The target is a ketosteroid isomerase homolog from Alphaproteobacteria.

Target sequence: MSDIAELEAAENARCNALMNNDVDGLAAMLADDLAHVHLNGNVDGKDAYLAGVRDRFRFLSVRRDNLQIRVIGDTAVMIGDLIQQTRTLETNTDFDIKAVTTQVWARQNGKWTLNTCHNALPA

Starting nanobody, numbered sequentially along the chain: QVQLVESGGGLVQAGGSLRLSCAASGSISSINLMGWYRQAPGKQRELVATILLGVITKYADSVKGRFTISRDNAKNTVYLQMNSLKPEDTAVYYCRHVGLGRPSDSDYWGQGTQVTVSS

All structures and binding effects described here are computed, and none has been measured.

## Trial 1

Would you keep the G101Y variant or drop it?

Prediction: Drop it; modelled binding suffers. Gly101, in the binder's CDR3, only grazes the target's Arg56, and with tyrosine there no reliable pose emerges. The loop may need glycine's flexibility or lack room for a ring. The starting design remains the template.

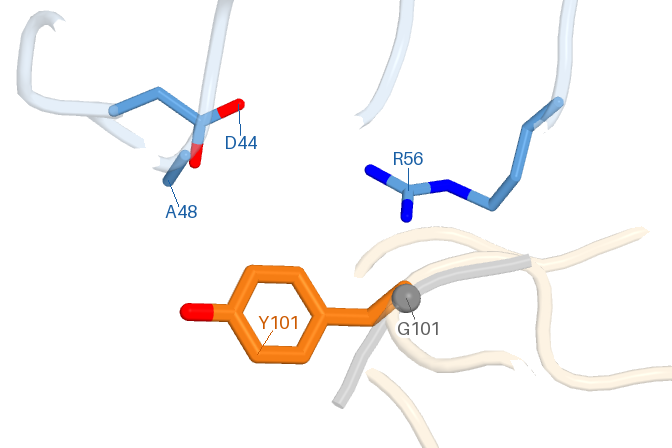
G101Y beside the target's Asp44, Ala48 and Arg56, with the old side chain gray, the new one orange and target residues blue. Only one of the repeated predictions is pictured each time, with dashes for its possible hydrogen bonds; the description keeps to bonds found in a majority of the models.

## Trial 2

Would ordering L100W give you a better binder than the template?

Prediction: No, a worse one is expected. The binder's Leu100 rests against the target's Phe57 and Thr88, while its backbone hydrogen-bonds to Arg56. Tryptophan leaves the placement uncertain, perhaps because its double ring fits this spot poorly.

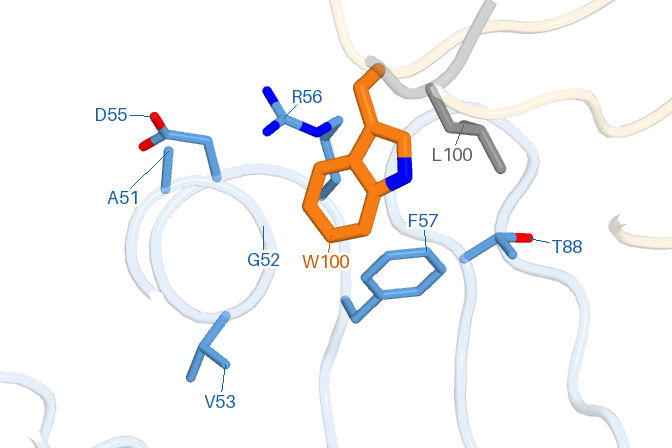
L100W overlaid on the template's pose, near the target's Arg56, Phe57 and Thr88.

## Trial 3

Does L100I improve, impair or maintain binding?

Prediction: It likely impairs it. Isoleucine matches leucine in size and hydrophobicity, yet the binder no longer docks convincingly. It branches closer to the backbone, which suggests that shape matters against the target's Phe57 and Thr88.

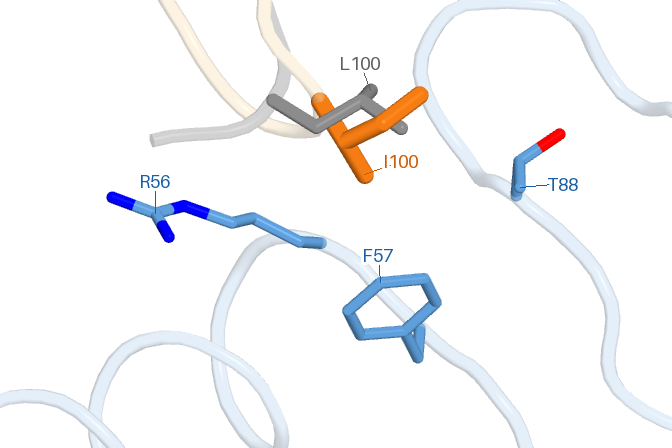
L100I with the target's Arg56, Phe57 and Thr88.

## Trial 4

Is binding tighter or looser after L53F?

Prediction: Tighter, as modelled. Leu53, in the binder's CDR2, packs only against the target's Asn40, whereas phenylalanine also reaches His38 and Leu39. The binder's Ile31 gains contact with the target's Asn42 too. A broad, flat ring plausibly covers this stretch of strand and loop better. This variant becomes the template.

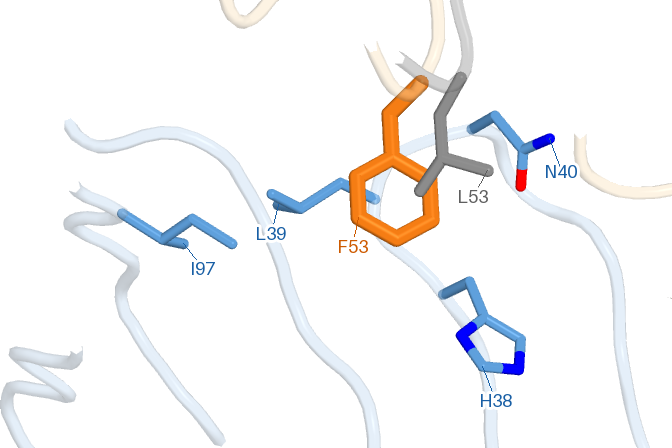
L53F with the target's His38, Leu39, Asn40 and Ile97.

## Trial 5

In which direction does F53L+L100V+D107Y shift affinity?

Prediction: Downward; affinity likely drops sharply. No dependable pose remains. The binder gives up the ring that covers the target's His38 to Asn40, shortens the side chain lying against Arg56 and Phe57, and puts a bulky tyrosine where Asp107 faces the target's Glu90. This trial alone cannot apportion the blame.

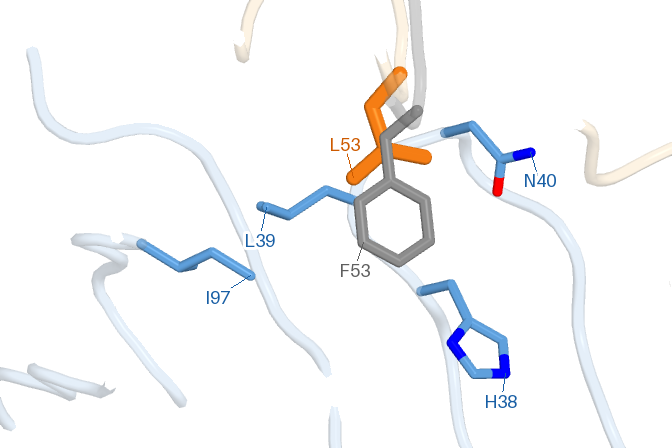
F53L overlaid on the template's pose, with the target's His38, Leu39, Asn40 and Ile97.

## Trial 6

What is your verdict on P103D: tighter, looser or the same?

Prediction: Looser, by the computation. Neither proline nor aspartate at this CDR3 position touches the target consistently, so contacts do not explain the loss. Proline's rigidity may help shape the loop.

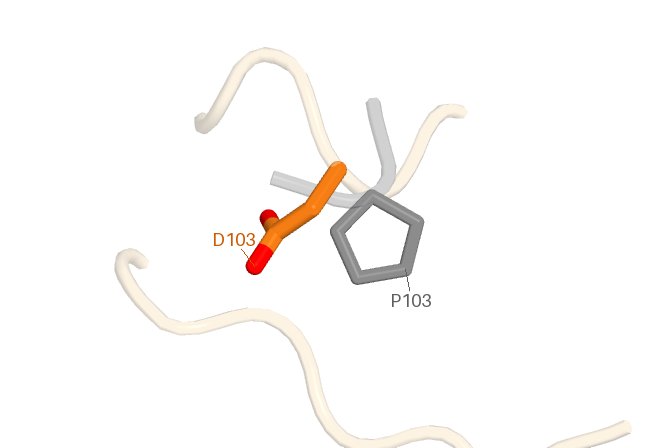
P103D, with no target residue near enough to draw.

## Trial 7

Would you keep the S30G variant or drop it?

Prediction: Drop it; modelled binding suffers badly. Ser30, in the binder's CDR1, hydrogen-bonds through its backbone to the target's Asn40. Glycine could make the same bond, yet the variant has no trustworthy pose. The contacts offer no clear reason.

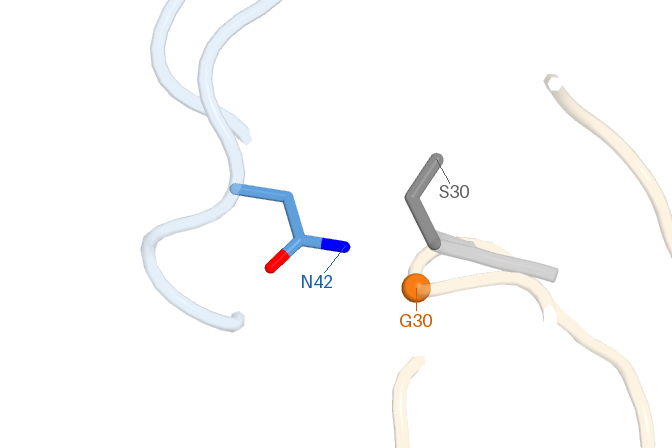
S30G beside the target's Asn42.

## Trial 8

Would ordering D107Y give you a better binder?

Prediction: No, a much worse one is expected. Asp107, in the binder's CDR3, sits near the target's Glu90, and both are negative. Tyrosine removes that repulsion, but the docking becomes uncertain, possibly because the ring is too bulky. This substitution alone could account for the loss in trial 5.

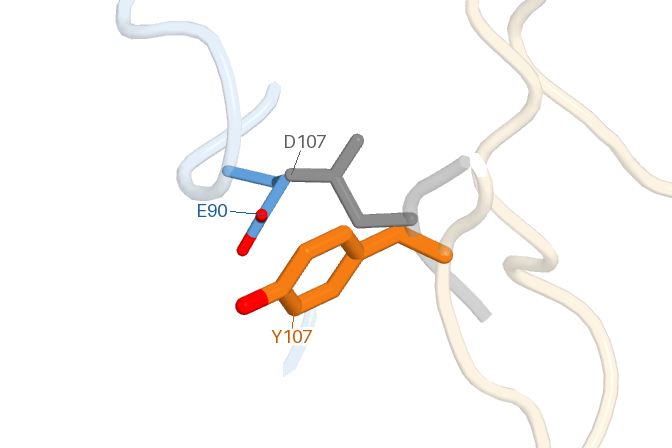
D107Y beside the target's Glu90.

## Trial 9

Does S30G+N32D+R102I improve, impair or maintain binding?

Prediction: It likely improves it. The binder's Arg102 only skims the target's Ala48, while Ile102 packs against Ala51, a reasonable nonpolar pairing. Gly30 keeps the backbone bond to the target's Asn40, and binder position 32 makes no lasting contact before or after. The binder's Phe53 trades the target's His38 and Leu39 for Phe57, and its Val98 loses the target's Thr91.

No single substitution can take the credit, but S30G, so costly alone, is tolerated in this company. All three enter the template.

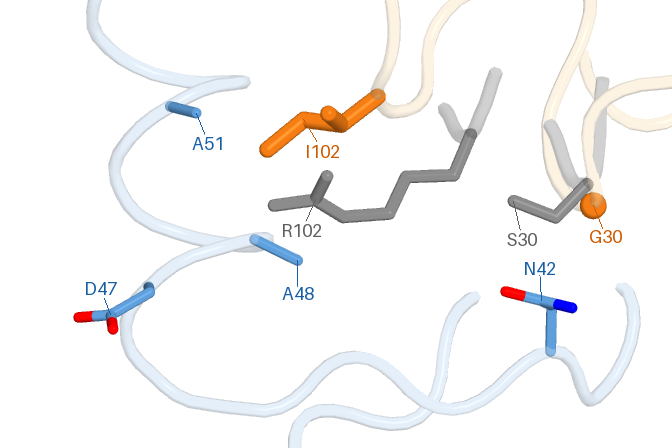
R102I and S30G with the target's Asn42, Asp47, Ala48 and Ala51.

## Trial 10

Is binding tighter or looser after L52Y?

Prediction: Much looser, as modelled. Leu52, in the binder's CDR2, lies against the target's Phe95. Tyrosine might seem a good partner for that ring, but it yields no credible pose. The site may favor a compact, wholly nonpolar side chain.

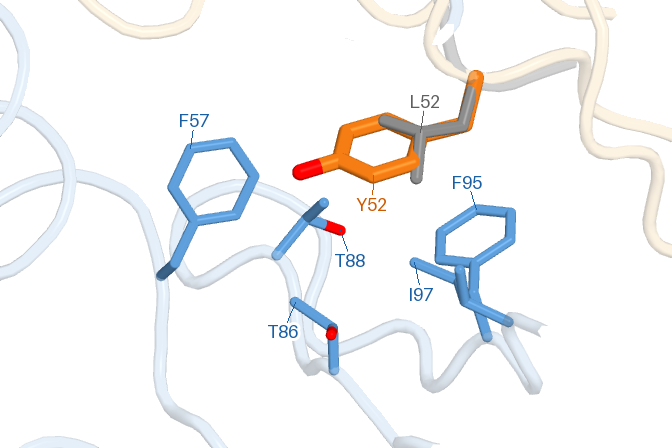
L52Y overlaid on the template's pose, near the target's Phe57, Thr88, Phe95 and Ile97.

## Trial 11

In which direction does F53L+R96N+I102L shift affinity?

Prediction: Downward; affinity likely drops. The binder shifts on the target. Its Phe53 packs against the target's Asn40 and Phe57, but Leu53 merely brushes Leu121. Binder residue 102 exchanges packing on Ala51 for glancing contacts with the target's His38, Asp44 and Arg56. Binder residue 96 goes from grazing Glu90 and Thr91 to grazing only Thr91.

The binder's Gly30 loses its bond to the target's Asn40, and its Ile31 slides from the target's His38 and Asn42 to Leu39 and Asn40. A new hydrogen bond from binder Tyr37 to target Thr91 apparently fails to compensate. The loss fits a preference for Phe53, though that substitution is not isolated here.

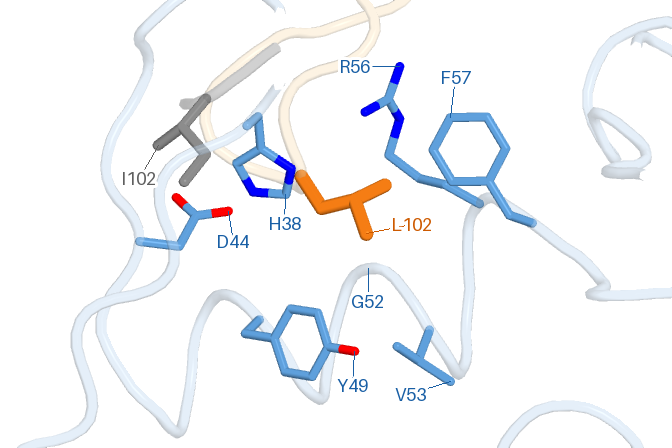
I102L with the template laid onto the new pose, near the target's His38, Asp44, Arg56 and Phe57.

## Trial 12

What is your verdict on D107S: tighter, looser or the same?

Prediction: Tighter, by the computation. The binder's Asp107 presses against the target's like-charged Glu90, while serine hardly touches it. The binder's Leu100 gains packing on the target's Arg56, although its Ile102 loses the target's Ala51. Set beside D107Y, this suggests that removing the charge helps when the replacement is small. Ser107 joins the template.

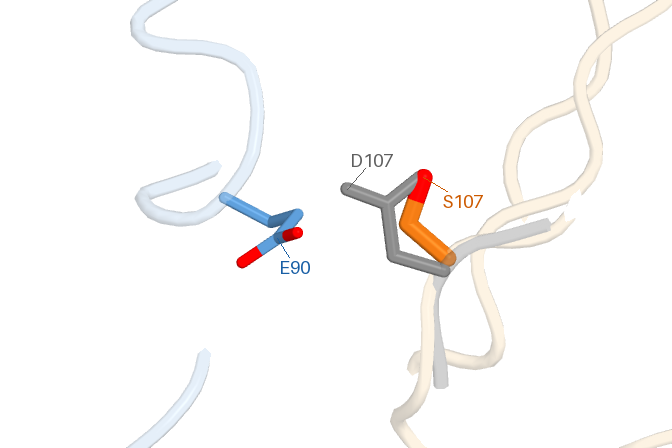
D107S beside the target's Glu90.

## Trial 13

Would you keep the F53G+I56Q+G101S variant or drop it?

Prediction: Drop it; modelled binding suffers heavily. No reliable pose survives. F53G removes the ring that meets the target's Asn40 and Phe57, and I56Q puts a polar amide against its hydrophobic Leu39, Phe95 and Ile97. G101S replaces the glycine near the target's Arg56. Lost nonpolar packing is a plausible cause, but the three effects cannot be separated.

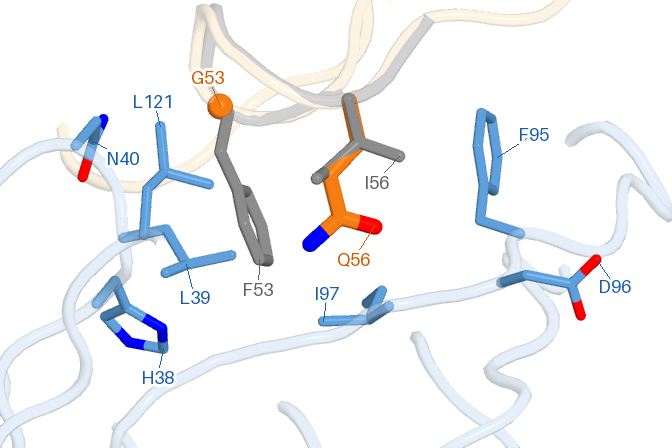
I56Q and F53G overlaid on the template's pose, with the target's Leu39, Asn40, Phe95 and Ile97.

## Trial 14

Would ordering L33N+L52E+L100R give you a better binder?

Prediction: No, a far worse one is expected. In the template, Leu33 packs against the target's Thr88, Thr91 and Phe95, Leu52 against its Phe95, and Leu100 against its Arg56 and Phe57. With all three polar or charged, the binder docks differently.

Its Asn33 just reaches the target's Gln68, and its Glu52 finds no steady partner. Its Arg100 packs against the target's Glu8, Leu67 and Ile69, with a salt bridge to Glu8 and backbone hydrogen bonds to Asn66 and Leu67. These new contacts seem a poor exchange for the hydrophobic ones.

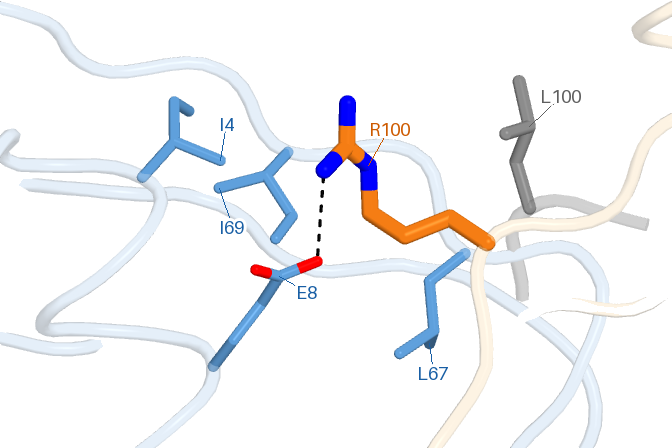
L100R with the template laid onto the new pose, near the target's Ile4, Glu8, Leu67 and Ile69.

## Trial 15

Does I31T improve, impair or maintain binding?

Prediction: It likely impairs it severely. Ile31, in the binder's CDR1, nestles against the target's His38, Asn42 and Phe57. Threonine only brushes His38, Asn42 and Asp44, and misses Phe57. It branches like isoleucine, but is probably too short and polar to fill the space.

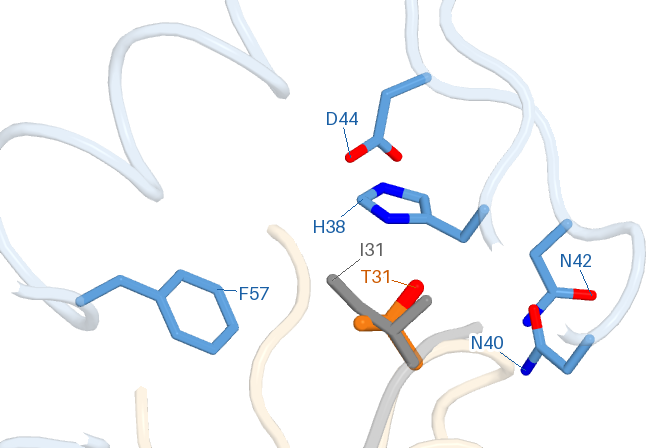
I31T with the target's His38, Asn40, Asn42, Asp44 and Phe57.

## What this target wants

The best design is the template from trial 12, carrying S30G+N32D+L53F+R102I+D107S. It has a confidently modelled interface and is predicted to bind far better than the starting nanobody.

Final sequence: QVQLVESGGGLVQAGGSLRLSCAASGSISGIDLMGWYRQAPGKQRELVATILFGVITKYADSVKGRFTISRDNAKNTVYLQMNSLKPEDTAVYYCRHVGLGIPSDSSYWGQGTQVTVSS

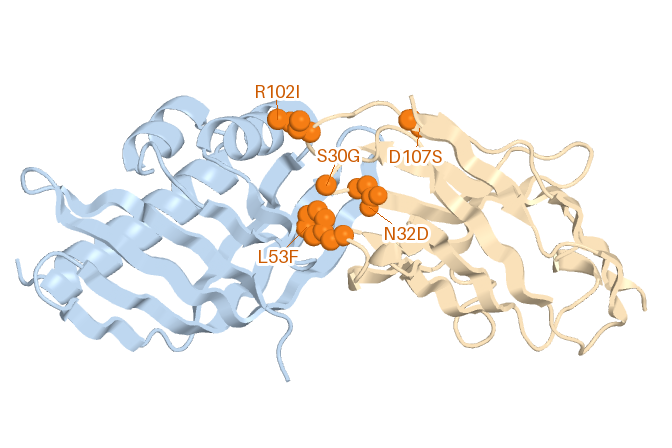
The final complex, with the target pale blue, the binder pale orange and side chains that differ from the start as orange spheres.

The predictions favor hydrophobic coverage of two target rings. Phe57 is met by the binder's Ile31, Phe53 and Leu100. Phe95 is met by the binder's Leu33, Thr50, Leu52, Ile56 and Lys58, with Val55 and Ile56 extending the cover to the target's Leu39. Two hydrogen bonds accompany this packing: from the binder's Gly30 backbone to the target's Asn40, and from the binder's Lys58 to the target's Asp94 backbone.

On the binder, the predictions favor isoleucine at 31, leucine at 52 and 100, an aromatic ring at 53, and a small neutral residue at 107, opposite the target's Glu90. Gly101 and Pro103 appear worth keeping despite little direct contact. Gly30, Asp32 and Ile102 are supported only as a set, and the case for nonpolar residues at 33 and 56 rests on their contacts and on combined substitutions.

The predictions disfavor polar replacements in the hydrophobic patches, an acid facing the target's Glu90, and large rings at binder positions 52, 100, 101 and 107. Even swapping leucine for isoleucine at 100 lowers predicted binding, so shape seems to count alongside hydrophobicity.